# Nanobody substitutions against HypA

The target is the hydrogenase maturation nickel metallochaperone HypA from the Patescibacteria group.

Target sequence: MHDLHLADKIIKQILEFGRQNNLQKIKSAYIKIGDIFEHGETISPENLQFNLIILSKATLAEGAKYEVEKMDNLGEYEIVEIEG

Starting nanobody, numbered sequentially like the target: QVQLVESGGGSVQAGGSLRLSCAASGQTSSINSVGWFRQAPGKEREGVAALMIPLRLRYYADSVKGRFTVSLDNAKNTVYLQMNSLKPEDTALYYCAAHTGDNLPGVNEELYDYWGQGTQVTVSA

This is the structural model for those sequences.
């Protein structure tokens, strides 16, 4: 599962935020991703979005809308906003 | 120990803007999150906005989303709350608070360890 490591990390951070803020549901999240490599390839915004949707099932984030935008940074990402 | 001092409050007409500052001193490198809270007369204190610094994560209460923006000036150890399109309902005493743990506290005030004294914002119709 080449792209799941980053998506797994991000969904865990989103769910922890939701728990700590007593959110009943995560409605959306806005993420910026730099050049992050898994297995020799950069993670595309589209693949990260897809994997976040999959990993959100049966969680507080089920049905959440993910916006993923590319940024010009090596090895970094940001979770810019969470709505719940 | 961390000390926080708010400034920038005042009186403004509806539709106007103010920028609040939260200046931090002391062990400022330990601050991982800053939250803004407000309390109107006769009401409970409520969360307004927060910045979780390592992830650059910003969170806003629904009542202020699109009108308020939180930002950080690392060089000055200061967090700002830019308040635009102000409404009379925004009238309150505004506090900043700091969290030094690894949590993502958002506007959960129970997770905030250090608090400023507050700065008054008054919005007239």

All structures and binding outcomes here are computed, not measured.

## Arg58 to Ile and Pro105 to Asn

The starting nanobody is the first template, the design against which variants are compared. Its Arg58 (CDR2) and Pro105 (CDR3) make backbone hydrogen bonds to target Val80 and Asn21, respectively. Replacing both puts the variant behind in the prediction. No reliable complex emerges, and neither substitution can be singled out.

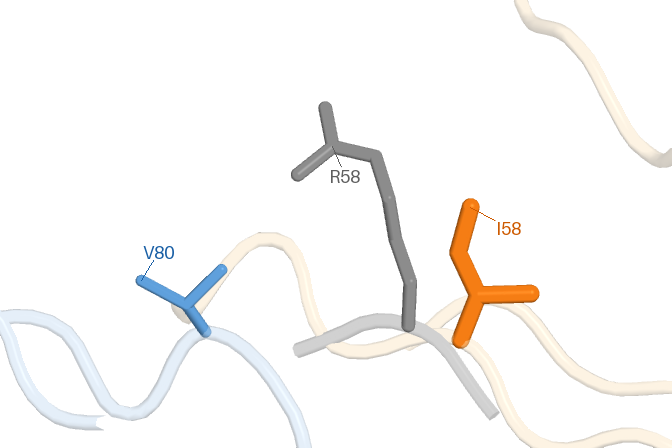
Arg58 to Ile near target Val80, with the old side chain gray, the new one orange and target residues blue. Dashes in these pictures mark polar contacts in a single prediction; some don't hold up in repeat predictions, and the text doesn't count them.

## Leu55 to Met

Leu55 in CDR2 rests against target Gln13 and Tyr77. The methionine variant comes out behind, with no dependable placement on HypA. Both residues are hydrophobic, so leucine's branched shape may matter.

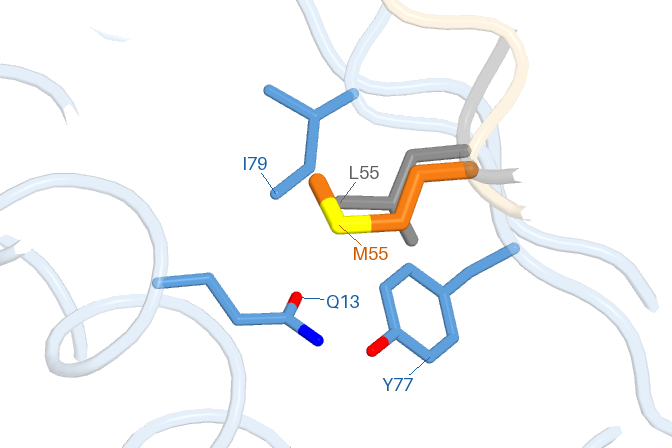
Leu55 to Met beside target Gln13, Tyr77 and Ile79.

## Asn103 to Ile

Asn103 in CDR3 lies against target Gln20. With isoleucine, the prediction is about level, and the template stays. The new side chain only grazes Gln20, suggesting that close packing here contributes little.

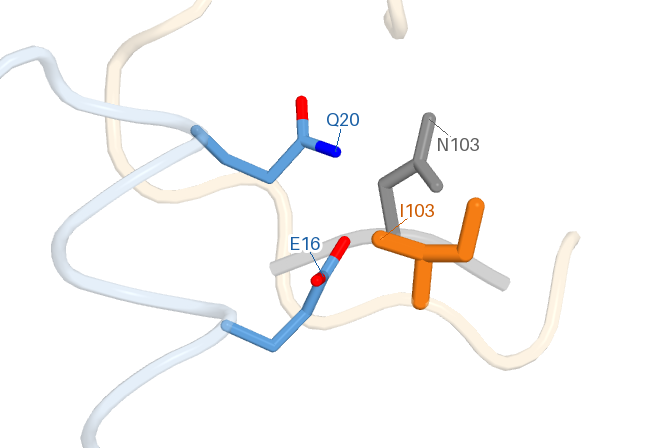
Asn103 to Ile near target Glu16 and Gln20.

## Arg56 to Gly

Arg56 in CDR2 contacts target Glu78 and forms a salt bridge with it. The glycine variant comes out ahead in the prediction and becomes the template. Gly56 merely brushes target Ile79 and Val80. An exposed salt bridge can be worth little, and glycine's flexibility may help the loop settle against this strand.

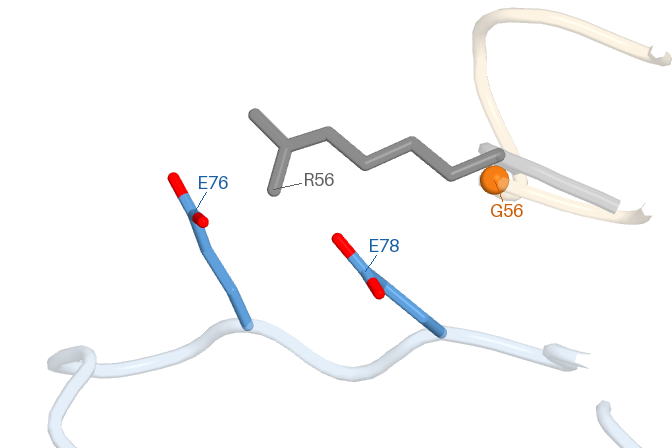
Arg56 to Gly near target Glu76 and Glu78.

## Leu55 to Ile and Leu57 to Phe

In the new template, both leucines share backbone hydrogen bonds with target Ile79. Leu55 also touches target Gln13, while Leu57 nestles among Phe17, Ile79, Glu81 and Ile82. This variant falls far behind, and its binding geometry is unresolved. Branching nearer the backbone at 55 or a bulky ring at 57 could disturb the fit.

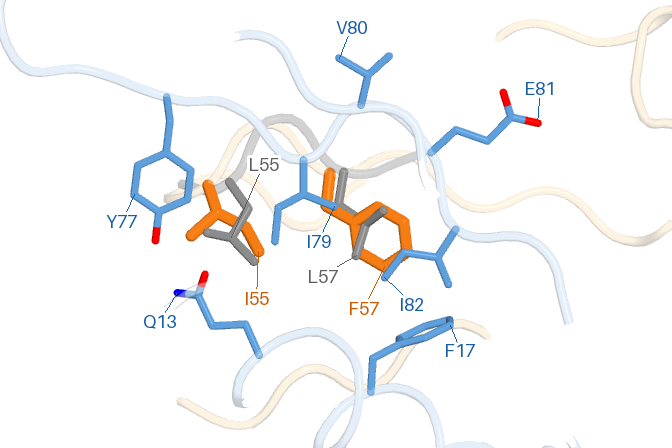
Leu55 to Ile and Leu57 to Phe with target Gln13, Phe17, Tyr77 and Ile79 through Ile82.

## Pro105 to Leu and Gly106 to Trp

Pro105 hydrogen-bonds through its backbone to target Asn21, and Gly106 lightly touches target Phe17 and Asn21. The prediction places the double substitution far behind, without a credible complex. Tryptophan may be too large, though losing proline's rigidity could also matter.

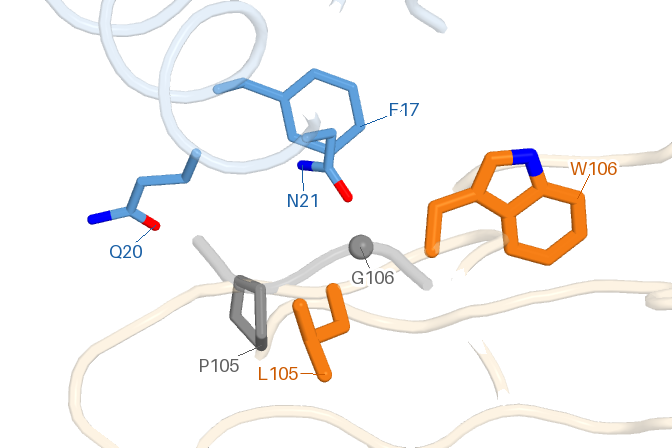
Pro105 to Leu and Gly106 to Trp near target Phe17, Gln20 and Asn21.

## Leu55 to Asp and Leu104 to Tyr

Leu55 contacts target Gln13 and Ile79. Leu104 in CDR3 leans on target Phe17, its backbone bonded to Gln20 and Asn21. The variant comes out far behind and cannot be placed with confidence. Aspartate brings negative charge toward an acidic strand, and tyrosine adds bulk against the helix; either might be responsible.

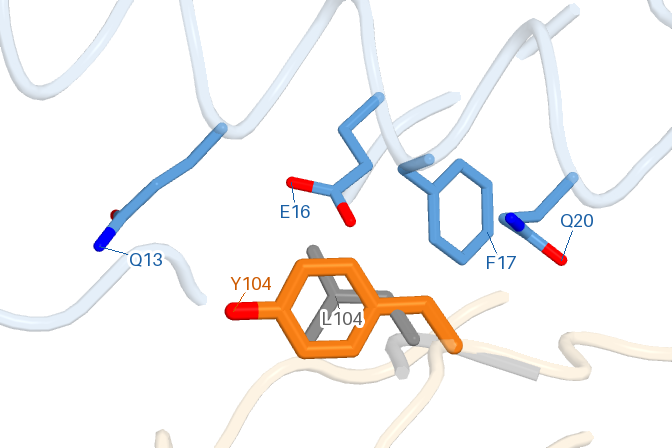
Leu104 to Tyr beside target Gln13, Glu16, Phe17 and Gln20.

## Asn103 to Phe and Leu111 to Met

Both CDR3 residues touch target Gln20, and Asn103 now hydrogen-bonds to it. Changing them together leaves the variant behind in the prediction. Its orientation is uncertain, so contacts offer no explanation.

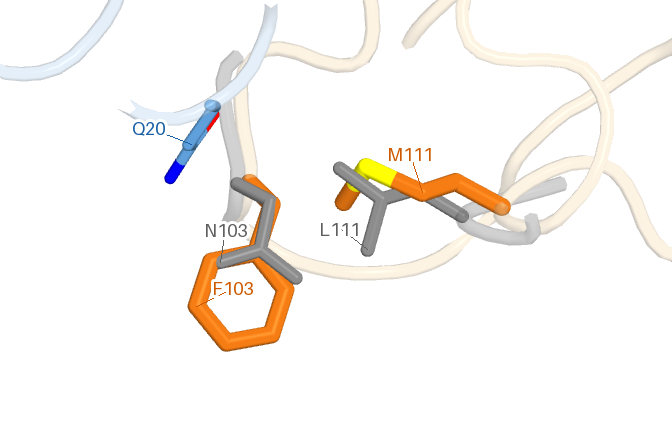
Asn103 to Phe and Leu111 to Met around target Gln20.

## Arg58 to His and Val107 to Phe

Arg58 pairs backbone to backbone with target Val80, and the backbone of Val107 in CDR3 bonds to target Asn21. This variant comes out far ahead in the prediction and takes over as template. Both bonds persist, and the His58 side chain adds another to the Val80 backbone. That may secure the strand pairing, but Phe107 could contribute too.

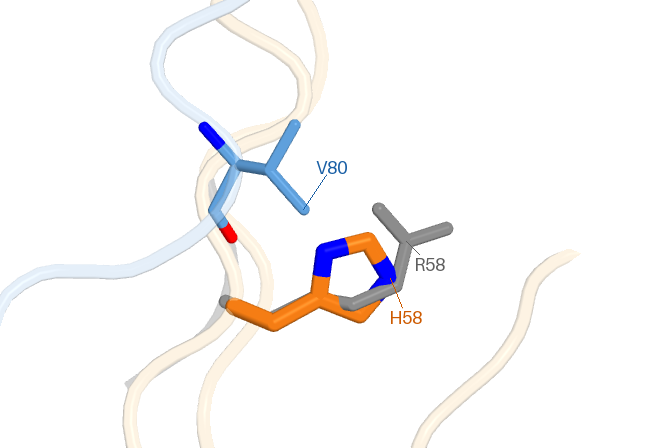
Arg58 to His beside target Val80.

## Leu104 to Phe

Leu104 still rests on target Phe17, with backbone bonds to Gln20 and Asn21. Phenylalanine sends the variant far behind in the prediction. The ring keeps these interactions and also reaches target Gln13 and Glu16. The contacts do not explain the loss, although the larger residue may fit with strain.

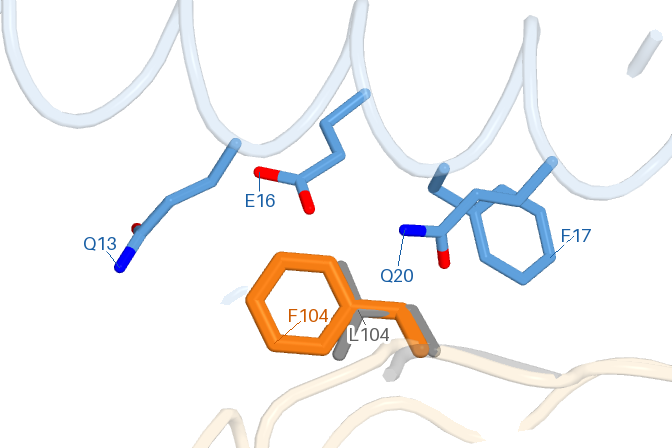
Leu104 to Phe against target Gln13, Glu16, Phe17 and Gln20.

## Leu104 to Ala

The same leucine on target Phe17 is now shortened to alanine. This variant also comes out far behind. Ala104 only skims target Phe17, Gln20 and Asn21, its backbone bonds are gone, and binder Asn103 loses its hydrogen bond to Gln20. With both larger and smaller residues faring poorly, leucine seems sized to hold the loop on the helix.

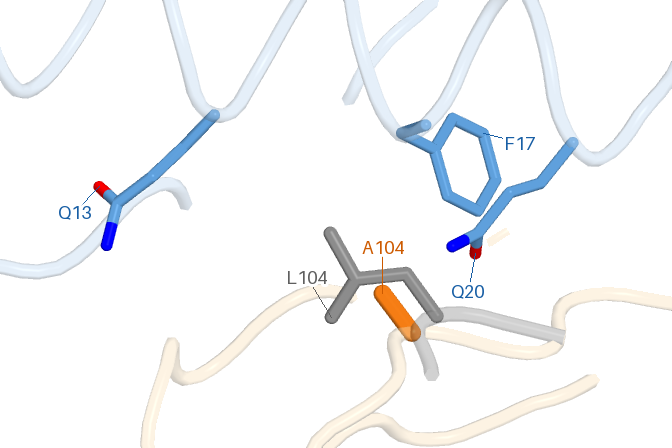
Leu104 to Ala near target Gln13, Phe17 and Gln20.

## Met52 to Val and Pro105 to Ala

Met52 in CDR2 makes only glancing contact with target Phe17, as does Pro105 with target Gln20 and Asn21. The prediction puts this variant ahead, making it the template. Val52 sits against Phe17, while Ala105 grazes Phe17 and Asn21. Binder Tyr59 gains contact with target Leu23 and a hydrogen bond to the Gly84 backbone, and binder Leu104 reaches target Glu16. The smaller residues may let the loops seat more closely, though their separate effects are unknown.

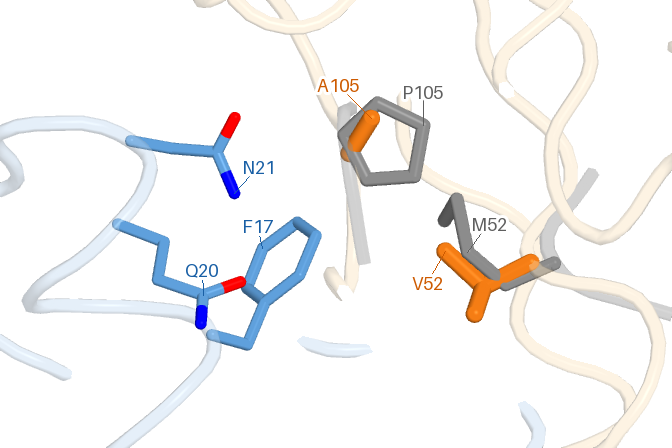
Met52 to Val and Pro105 to Ala near target Phe17, Gln20 and Asn21.

## Tyr59 to Arg and Leu104 to Asn

Tyr59 in CDR2 covers target Phe17, Leu23 and Ile82 and bonds to Gly84. Leu104 lies along target Gln13, Glu16 and Phe17, retaining its backbone bonds. The variant lands far behind in the prediction, with no trustworthy arrangement of the chains. Both substitutions bring strongly polar groups to the Phe17 patch, where burying them is probably costly.

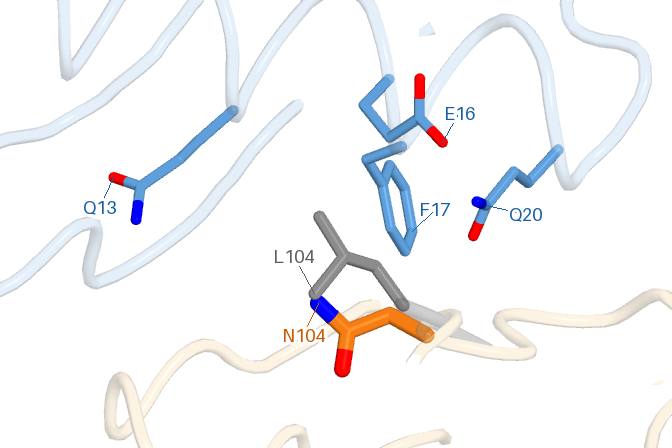
Leu104 to Asn, overlaid on the template's pose, with target Gln13, Glu16, Phe17 and Gln20.

## Gly106 to Tyr

The Gly106 backbone now hydrogen-bonds to target Asn21. With tyrosine, the variant comes out far behind and yields no convincing complex. As with tryptophan earlier, there may be no room for a ring, or the loop may need a backbone shape that favors glycine.

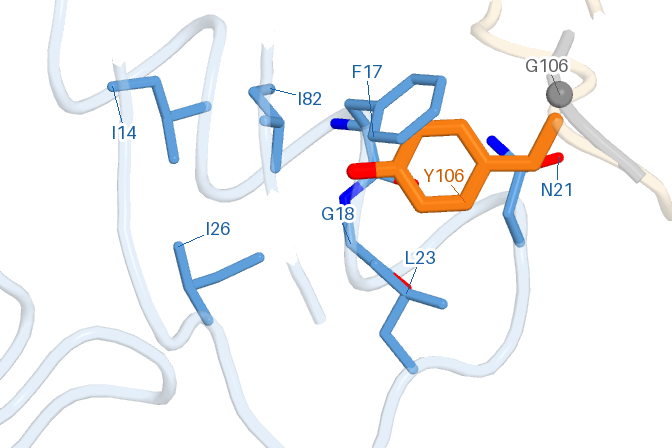
Gly106 to Tyr, overlaid on the template's pose, among target residues including Phe17, Gly18, Asn21 and Leu23.

## Gly56 to Ile

Gly56 lies in faint contact with target Ile79 and Val80. Isoleucine comes out behind in the prediction. It presses against target Glu78, while binder His58 gains a backbone bond with target Ile82 and binder Leu57 loses contact with target Glu81. Both arginine and isoleucine reach Glu78 yet trail glycine, suggesting that loop freedom matters more than that contact.

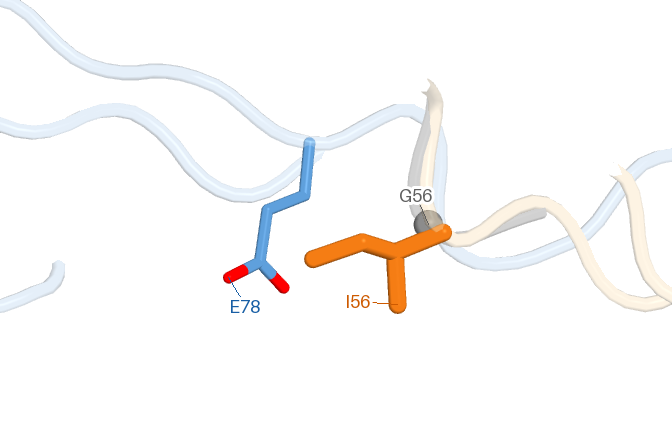
Gly56 to Ile beside target Glu78.

## Tyr59 to Met and Asn108 to Ser

Tyr59 spans target Phe17, Leu23, Ile82 and Gly84. Asn108 in CDR3 bonds to the target's Gln20 backbone, and both touches and bonds to Asn21. The prediction leaves this variant far behind. Met59 retains only Phe17, and Ser108 only a hydrogen bond to Asn21. Binder Val52 also loses Phe17, and binder Phe107 its bond to Asn21. Reduced hydrophobic cover and fewer hydrogen bonds could both contribute.

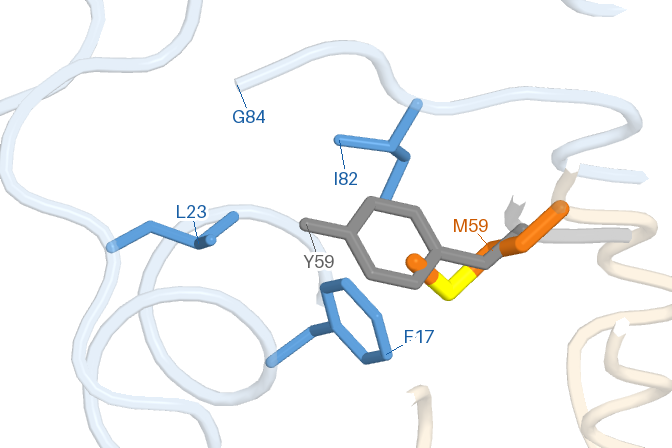
Tyr59 to Met with target Phe17, Leu23, Ile82 and Gly84.

## What HypA wants from a binder

The best design carries Met52 to Val, Arg56 to Gly, Arg58 to His, Pro105 to Ala and Val107 to Phe. It comes out far ahead of the start, with a confidently predicted interface.

Final sequence: QVQLVESGGGSVQAGGSLRLSCAASGQTSSINSVGWFRQAPGKEREGVAALVIPLGLHYYADSVKGRFTVSLDNAKNTVYLQMNSLKPEDTALYYCAAHTGDNLAGFNEELYDYWGQGTQVTVSA

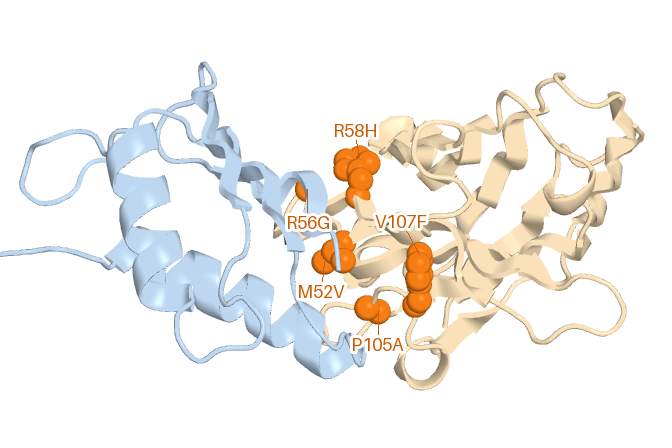
The final complex, with HypA pale blue, the nanobody pale orange and side chains that differ from the start as orange spheres.

The predictions favor hydrophobic cover around target Phe17, supplied by binder Val52, Leu57, Tyr59 and Leu104. The evidence is clearest at 104, where both larger and smaller side chains do far worse than leucine.

Along the target strand, they favor backbone pairing of Leu55 with Ile79 and His58 with Val80, together with glycine at 56. Framework Lys65 adds a salt bridge to target Glu83. At the helix end, the backbones of binder residues 104 and 106 through 108 hydrogen-bond to target Asn21, while the Asn108 side chain bonds to the Gln20 backbone. Position 103 tolerates isoleucine.

The predictions argue against aromatic rings at 104 or 106, bulky side chains at 56 and replacing Leu55. Paired substitutions also caution, less directly, against giving up Tyr59 or Asn108.